The surface that the binder covers on this target is a mixed one. Two stretches of helix supply greasy and aromatic side chains, and the loops around them add acidic residues, a lysine and a few small polar groups. The target is adenosylcobinamide kinase from Eubacterium, an enzyme of cobalamin (vitamin B12) metabolism, and the sequence used here may be only one domain of it. The binder is a minibinder of three helices.

Nothing here was measured: the structures are computed, and so are the outcomes, each one obtained by comparing how a structure prediction model scored the interfaces.

Target sequence: MLTLIIGGSGSGKSSFGEELAQKSNSKLYYLATMIPYGDEGKRRVERHLKLRKGKGFETIEEYMDIGNIDIPYGSCVLLEDLPNLVANNMFTKNPQKDINMFIVNGIVQLYNKVENMIIITGDVFSDGEKYDSLTNKYIRILASINNAVAEKADRVYEVVCGIDILLKREE

Starting binder sequence: DEKEEVKRELLEAAEELMEKLEESDDDEEDDELAYWLRRVFHMIFTGPRDADDYEELLEEVLEILEEV

The predicted pose of the binder on its target:
């Protein structure tokens, strides 16, 4: 089963994703795409590792190429998150020629190995504001990936103020 | 709006970081520039949305831009 969870910062999307993953009878993996920044980032990672291990997760840190991670067949993967994965791939010296295709193909490759995949993403809006070309490129890539994943997903949720809203259900 | 003003300044600084990254020939400089670009976009699109947090990050980014 492929599930996409959309929510803003502080919405409760992370807790909801963890709860969904814990309903699986499979081995739980947390796929972390956020790079730890400085001593504060490292301490945050250590704290989160302990909390997630207590919930049954084994953590994998992969910031760029999720399609090539070594994970047992039939596992459950909670990917957090697409916004950081896009930023990581976009902001590098020699970025992939087609970042959208690279990330979407990586998701498909990973999904072919697992029983359940839960993907956490941010909500992306065109608010009518004038952004520079760099920011507009980021927004377009993230929105395109969110749409592609939502089309492939069996479930799509939005989380707002700690409330999960089912937007899509497929078989 | 003070928060939106600092957000715009951060994104302008990020564009300058990207220009320097594209021009760079030094692996350590590449890694540092990429690190700050990612941190700016993480703060704006996935992290906290406090004006004070944006101002603190902007000061750090501007300091890096002076060095590279």
């Amino acid at each position: 089963m492929l599930t996409l969870i959309i929510g803003g910062s502080g919405s409760g999307k992370s807790s909801f994703g963890e709860e969904l993953a814990q309903k699986s009878n499979s081995k739980l993996y947390y796929l972390a795409t956020m790079i730890p920044y400085g001593d504060e980032g490292k301490r945050r990672v250590e704290r989160h590792l302990k909390l997630r291990k207590g919930k049954g997760f084994e953590t994998i840190e992969e910031y760029m190429d999720i399609g090539n991670i070594d994970i047992p067949y039939g596992s459950c993967v909670l990917l957090e998150d697409l916004p950081n994965l896009v930023a990581n791939n976009m902001f590098t010296k020699n970025p992939q020629k087609d970042i959208n295709m690279f990330i979407v193909n990586g998701i498909v490759q990973l999904y072919n190995k697992v029983e359940n995949m839960i993907i956490i993403t941010g909500d992306v809006f065109s608010d009518g504001e004038k952004y520079d070309s760099l920011t507009n490129k980021y927004i377009r890539i993230l929105a395109s990936i969110n749409n592609a994943v939502a089309e492939k997903a069996d479930r799509v949720y939005e989380v707002v103020c700690g409330i999960d809203i089912l937007l899509k259900r497929e078989e | 709006d003070e928060k939106e003003e600092v957000k715009r300044e951060l994104l302008e600084a990020a564009e300058e970081l990207m220009e320097k990254l594209e021009e760079s020939d030094d692996d350590e400089e590449d890694d540092e520039l990429a690190y700050w670009l990612r941190r700016v976009f993480h703060m704006i699109f996935t992290g906290p949305r406090d004006a004070d947090d944006y101002e603190e990050l902007l000061e750090e980014v501007l300091e890096i831009l002076e060095e590279v």

In the starting model, helices 1 and 2 of the binder did the touching. Phe41 and Phe45 on helix 2 lay against the target's Leu134, Thr135, Tyr138 and Ile139. Leu11 and Met18 on helix 1 covered the neighboring ground, and Lys7 and Arg8 faced the target's Tyr131 and Glu129. Around the turn between the helices, binder backbone hydrogen-bonded to the target's Lys93. That starting design was our first reference, and each change was judged against the best design so far.

The first step was p.Ile64Val, on helix 3 of the binder. Ile64 had no steady contact with the target. The predicted affinity of the variant, set against the reference, came out about even, so the reference stayed. Val64 made no steady contact either. The binder's Arg8 lost its salt bridge with the target's Glu129, at no visible cost. Swapping one greasy side chain for a slightly smaller one, away from the interface, probably had little to act on.

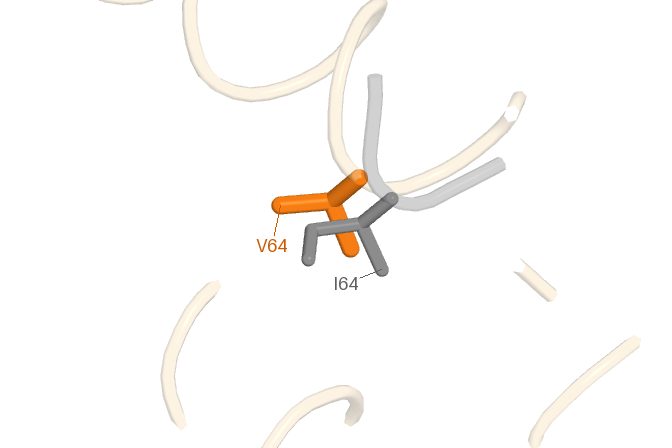
Close-up of p.Ile64Val, old side chain in gray and new one in orange, with no residue of the target (blue) near enough to be drawn. Only one of the repeated predictions is pictured each time, with dashes for its possible hydrogen bonds; the text counts only contacts that most of the models share.

Next we tried p.Thr46His, at the end of helix 2. Thr46 packed against the target's Pro83, and its backbone hydrogen-bonded to the target's Ser9. Binding to the target rose, per model, and His46 became part of the reference. The new side chain kept Pro83, reached the target's Gly122 and hydrogen-bonded to Tyr138, while the backbone bond to Ser9 was gone. A larger, polar ring probably suited this spot because it could pack and hydrogen-bond at once.

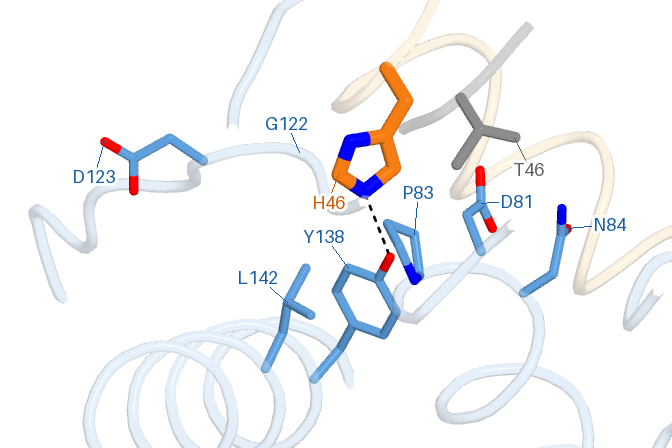
Close-up of p.Thr46His beside the target's Pro83, Gly122 and Tyr138.

The following step was p.Lys7Arg, on helix 1. Lys7 packed on the target's Tyr131 and hydrogen-bonded to it. Upon the change, the complex with the target was predicted to form about as readily, and Lys7 was kept. Arg7 made the same contacts with Tyr131. Both side chains are long and positively charged, which likely explains why the model hardly told them apart.

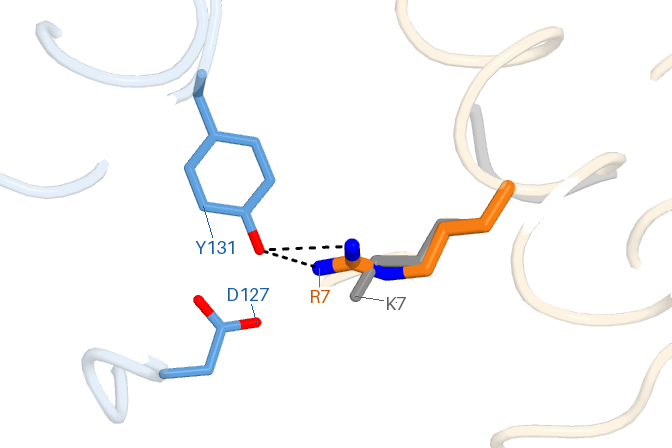
Close-up of p.Lys7Arg near the target's Asp127 and Tyr131.

Then came p.Leu21Phe, near the end of helix 1. Leu21 packed on the target's Thr92, and its backbone hydrogen-bonded to Lys93. The outcome, as predicted: the change left the complex with the target about as stable as before, and the reference was unchanged. Phe21 kept those contacts and added packing on the target's Phe91 and Lys93. Nearby, the binder's Asp30 gained a salt bridge with Lys93, while Glu22 lost its backbone bond there. The extra contact did not show up as a gain, and the contacts alone don't say why.

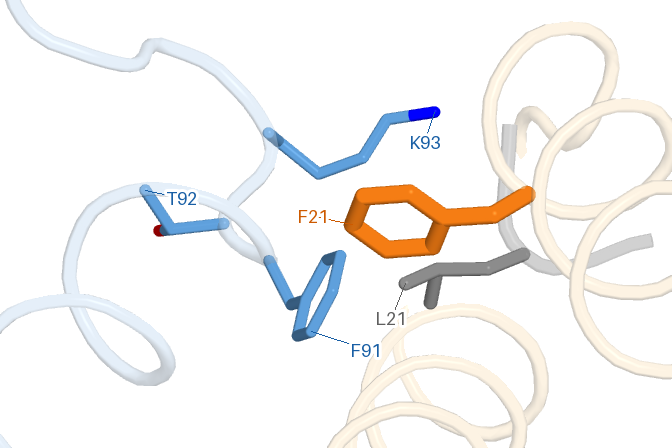
Close-up of p.Leu21Phe against the target's Phe91, Thr92 and Lys93.

We moved to the loop after helix 2 with p.Pro48Leu. Pro48 only grazed the target's Ser9. The predicted affinity of this variant, set against the reference, came out far behind, and Pro48 stayed. Yet Leu48 packed more fully on Ser9, and the binder's Arg38 and Glu15 picked up contacts as well. Lys7 did lose its packing on the target's Tyr131, but that seems a thin explanation for so large a drop. The contacts leave this one open.

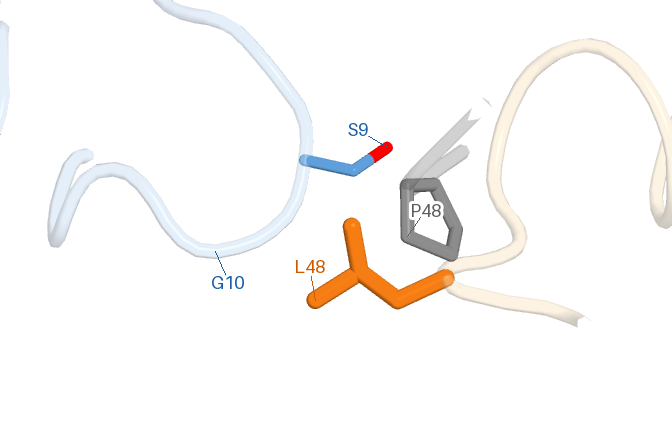
Close-up of p.Pro48Leu by the target's Ser9 and Gly10.

At the end of helix 1 we tried p.Glu23Tyr. Glu23 sat at the fringe, just within reach of the target's Lys93. Binding to the target held about steady, per model, and the reference was kept. Tyr23 touched Lys93 just as lightly. Trading an acid for an aromatic ring is a big change in character, but with so little contact before or after, it probably had little chance to matter.

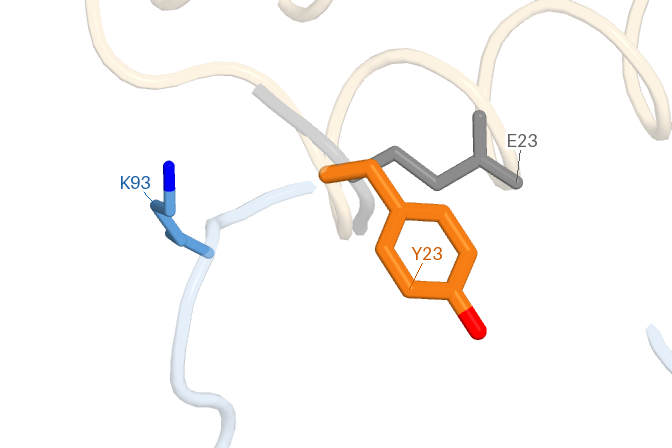
Close-up of p.Glu23Tyr at the edge of the interface, near the target's Lys93.

On helix 2, the next step was p.Glu32Gln. Glu32 packed on the target's Tyr37. Upon this change, the complex was predicted to form about as readily as before, so Glu32 remained. Gln32 made only slight contact with Tyr37. The two side chains are nearly the same size, and Tyr37 carries no charge, so losing the negative charge likely made little difference here.

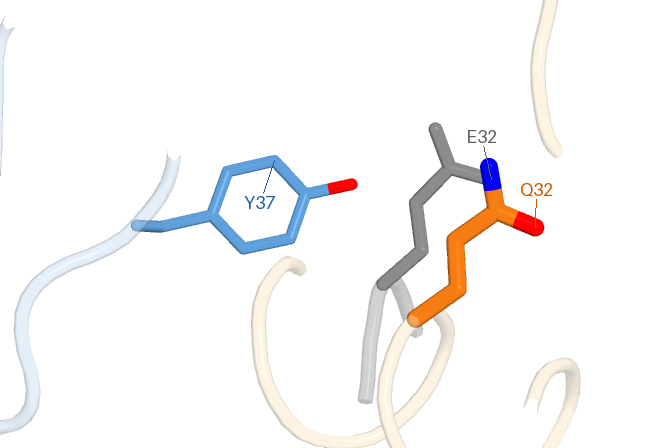
Close-up of p.Glu32Gln facing the target's Tyr37.

Still on helix 2, we turned to p.Phe41Leu. Phe41 sat in the greasy center of the interface, packed against the target's Phe91, Leu134, Thr135 and Tyr138. The predicted outcome: the change strongly destabilized the complex with the target, and Phe41 was kept. The model did not place Leu41 with any certainty, so its contacts can't be read. Leucine is greasy too, but smaller and without an aromatic ring, and that loss is the likely reason.

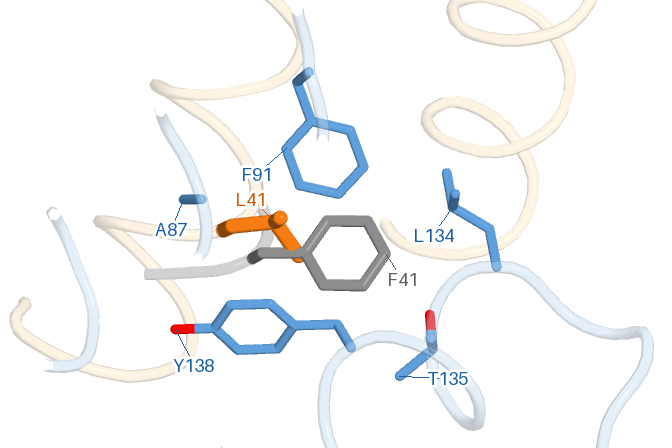
Close-up of p.Phe41Leu among the target's Phe91, Leu134, Thr135 and Tyr138.

Back on helix 1, the step was p.Glu15Gln. Glu15 packed on the target's Asp132, which put two negative charges close together. The predicted affinity of the variant, set against the reference, came out ahead, and Gln15 joined His46 in the reference. Gln15 still packed on Asp132. With the contact kept and the charge gone, relief from repulsion is the natural inference.

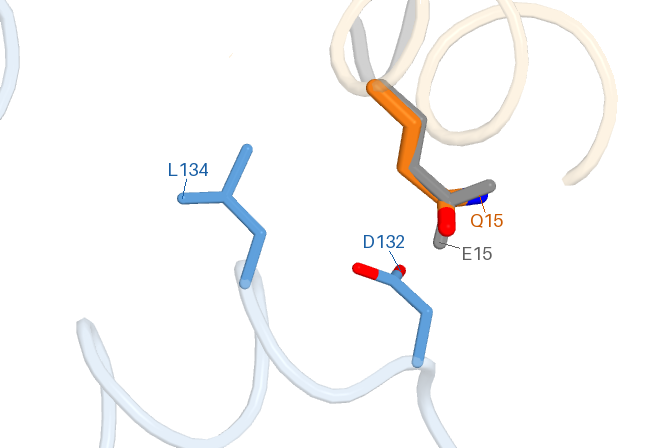
Close-up of p.Glu15Gln next to the target's Asp132 and Leu134.

In the loop between helices 1 and 2 we tried p.Asp25Glu. Asp25 made slight contact with the target's Lys93. Binding to the target held about steady, per model, and Asp25 stayed. Glu25 had no steady contact, and elsewhere the binder's Phe45 lost its packing on the target's Tyr131. The charge was the same and the original contact was faint, so a small effect is what one would expect.

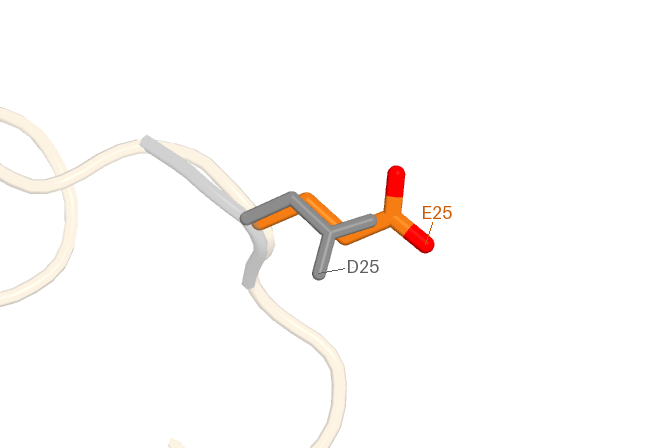
Close-up of p.Asp25Glu in the binder's loop, with no target residue near enough to be drawn.

We then returned to position 46 with p.His46Asn. In the reference, His46 packed on the target's Pro83 and Gly122 and hydrogen-bonded to Tyr138. Upon the change, the complex was predicted to form less readily, and His46 was retained. Asn46 kept only Pro83. Leu21 and Asp30 of the binder gained packing on the target's Lys93, but that did not make up the difference. Asparagine is polar but smaller and has no ring, so it probably filled the site less well.

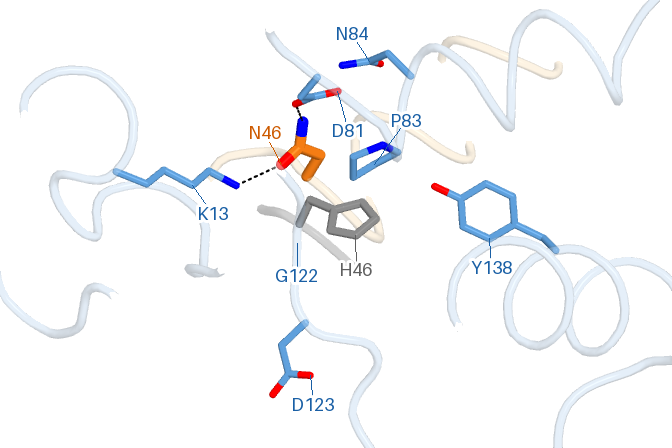
Close-up of p.His46Asn by the target's Pro83, Gly122 and Tyr138.

On helix 2 again, the step was p.Arg38Ile. Arg38 packed on the target's Ile35, Ala87 and Asn88. The predicted outcome: the change left the complex with the target about as stable as before, and Arg38 remained. Ile38 gave up Ile35, kept Ala87 and Asn88, and added Phe91. A greasy side chain could rest on this mostly uncharged patch too, which suggests that arginine's charge was not essential.

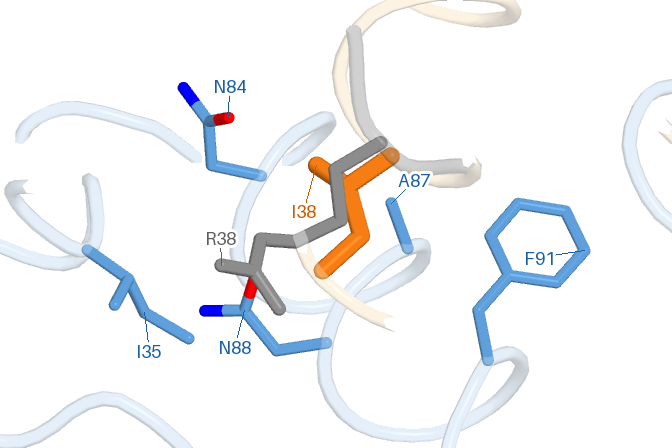
Close-up of p.Arg38Ile over the target's Ile35, Ala87, Asn88 and Phe91.

Nearby on the same helix we tried p.Tyr35Glu. Tyr35 packed on the target's Tyr37, one aromatic residue against another. The predicted affinity of the variant, set against the reference, came out behind, and Tyr35 was kept. Glu35 still packed on Tyr37, and the binder's Arg8 even regained its salt bridge with the target's Glu129. The likely cost was replacing an aromatic ring with a charged side chain beside Tyr37.

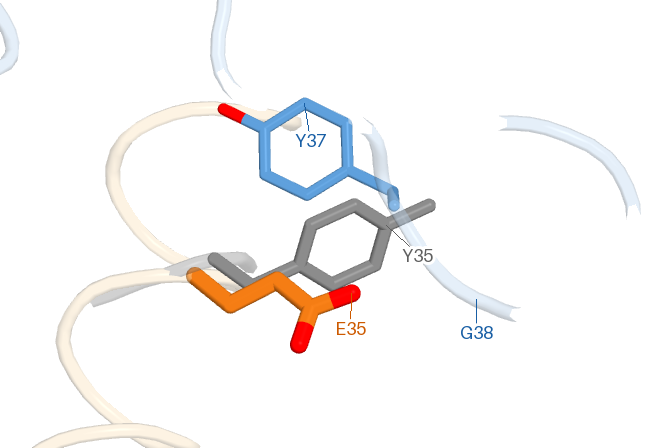
Close-up of p.Tyr35Glu against the target's Tyr37.

On helix 1, the next step was p.Ala14Phe. Ala14 only skimmed the target's Leu134. Binding to the target dropped sharply, per model, and Ala14 stayed. Phe14 packed on the target's Phe91 and Leu134, but the binder's Lys7 lost its contacts with the target's Asp127 and Tyr131. The bulky ring was probably too large for this place and disturbed its surroundings.

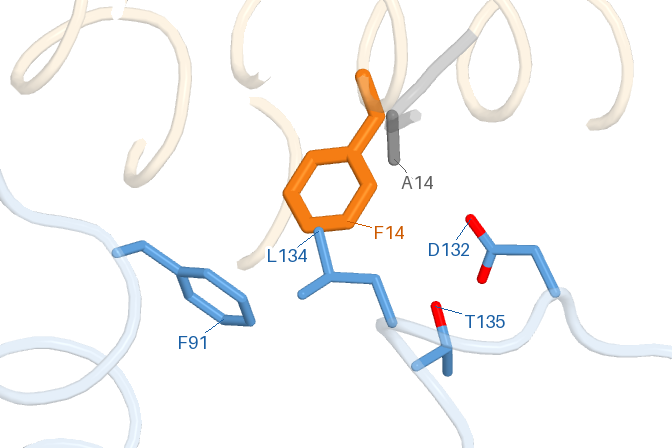
Close-up of p.Ala14Phe near the target's Phe91 and Leu134.

We came back to the middle of helix 2 with p.Phe41Val. Phe41 still packed on the target's Phe91, Leu134, Thr135 and Tyr138. Upon the change, the complex was predicted to form far less readily, and Phe41 held its place. Val41 kept Phe91 and Tyr138 but lost Leu134 and Thr135, and the binder's Gln15 lost Asp132. A much smaller side chain likely left the greasy center underfilled.

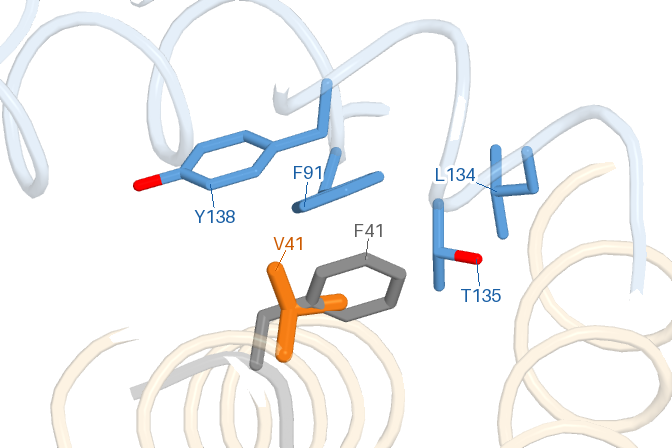
Close-up of p.Phe41Val among the target's Phe91, Leu134, Thr135 and Tyr138.

At the same position we tried p.Phe41Ile, starting from those same Phe41 contacts. The predicted outcome: the change strongly destabilized the complex with the target, and the reference stood. Ile41 touched the target's Phe91 and Tyr138 but not Leu134 or Thr135, and Gln15 again lost Asp132. Isoleucine is bulkier than valine, yet it too lacks the ring.

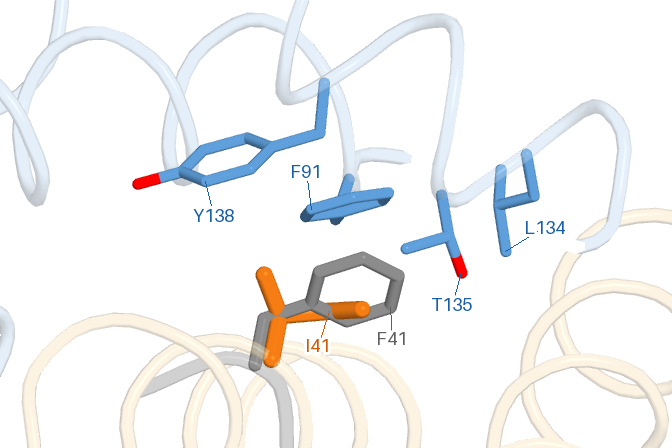
Close-up of p.Phe41Ile with the target's Phe91, Leu134, Thr135 and Tyr138.

Near the start of helix 1, the step was p.Glu4Asp. Glu4 sat close to the target's Glu129, negative beside negative. The predicted affinity of the variant, set against the reference, came out about even, and Glu4 remained. Asp4 was still near Glu129, and the binder's Lys7 lost its salt bridge with the target's Asp127. The shorter acid kept the same charge, so the unfavorable pairing was probably not relieved.

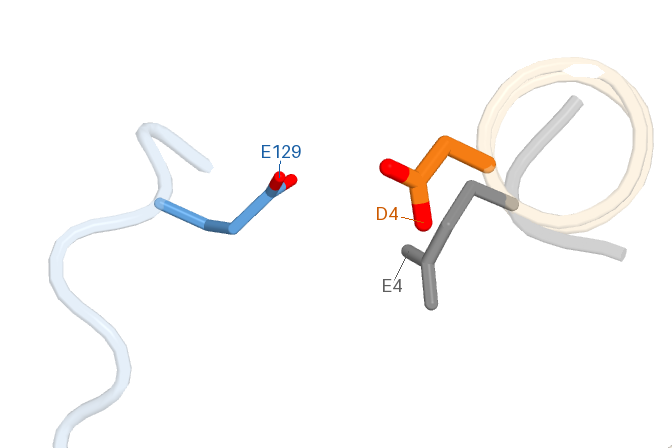
Close-up of p.Glu4Asp beside the target's Glu129.

The best design overall was therefore the starting sequence with p.Thr46His and p.Glu15Gln, predicted to bind better than the start. Whether it binds in reality is unknown.

Final binder sequence: DEKEEVKRELLEAAQELMEKLEESDDDEEDDELAYWLRRVFHMIFHGPRDADDYEELLEEVLEILEEV

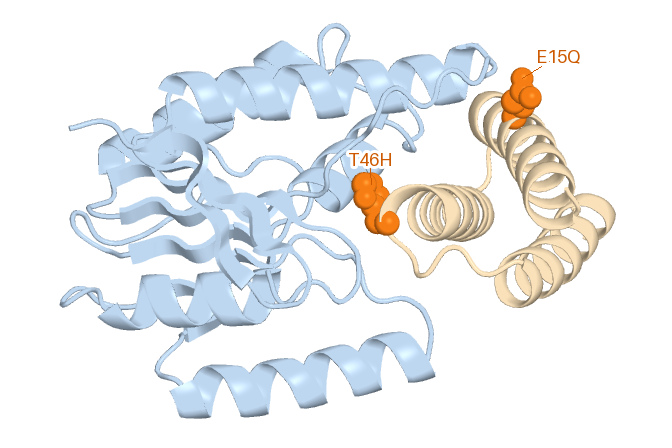
The whole final complex, target in pale blue and binder in pale orange, with the changed side chains His46 and Gln15 as orange spheres.

So what does this target seem to want from a binder? Above all, the predictions favor a phenylalanine at binder position 41, against the target's Phe91, Leu134, Thr135 and Tyr138. Leucine, valine and isoleucine all cost a great deal there, so being greasy was not enough.

At position 46, they favor a side chain that can both pack on Pro83 and Gly122 and hydrogen-bond to Tyr138. Histidine did better than threonine or asparagine. At position 35, they favor an aromatic residue over an acid beside the target's Tyr37.

Next to the target's Asp132, at position 15, a neutral polar side chain was favored over a negative one. It seems wise to avoid placing acids against the target's acidic loops, though the swap of one acid for another at position 4 did not test that.

Position 14 is better kept small, and proline is better kept at position 48, even if the reason there is unclear. Other places looked forgiving: lysine or arginine at 7, leucine or phenylalanine at 21, arginine or isoleucine at 38. Leu11, Met18 and Phe45 also cover greasy ground in the model, but they were never varied, so their importance remains an assumption.

One more lesson is that added contacts did not guarantee a better prediction. Phe14 and Leu48 both touched more of the target than the residues they replaced, and both fell far behind.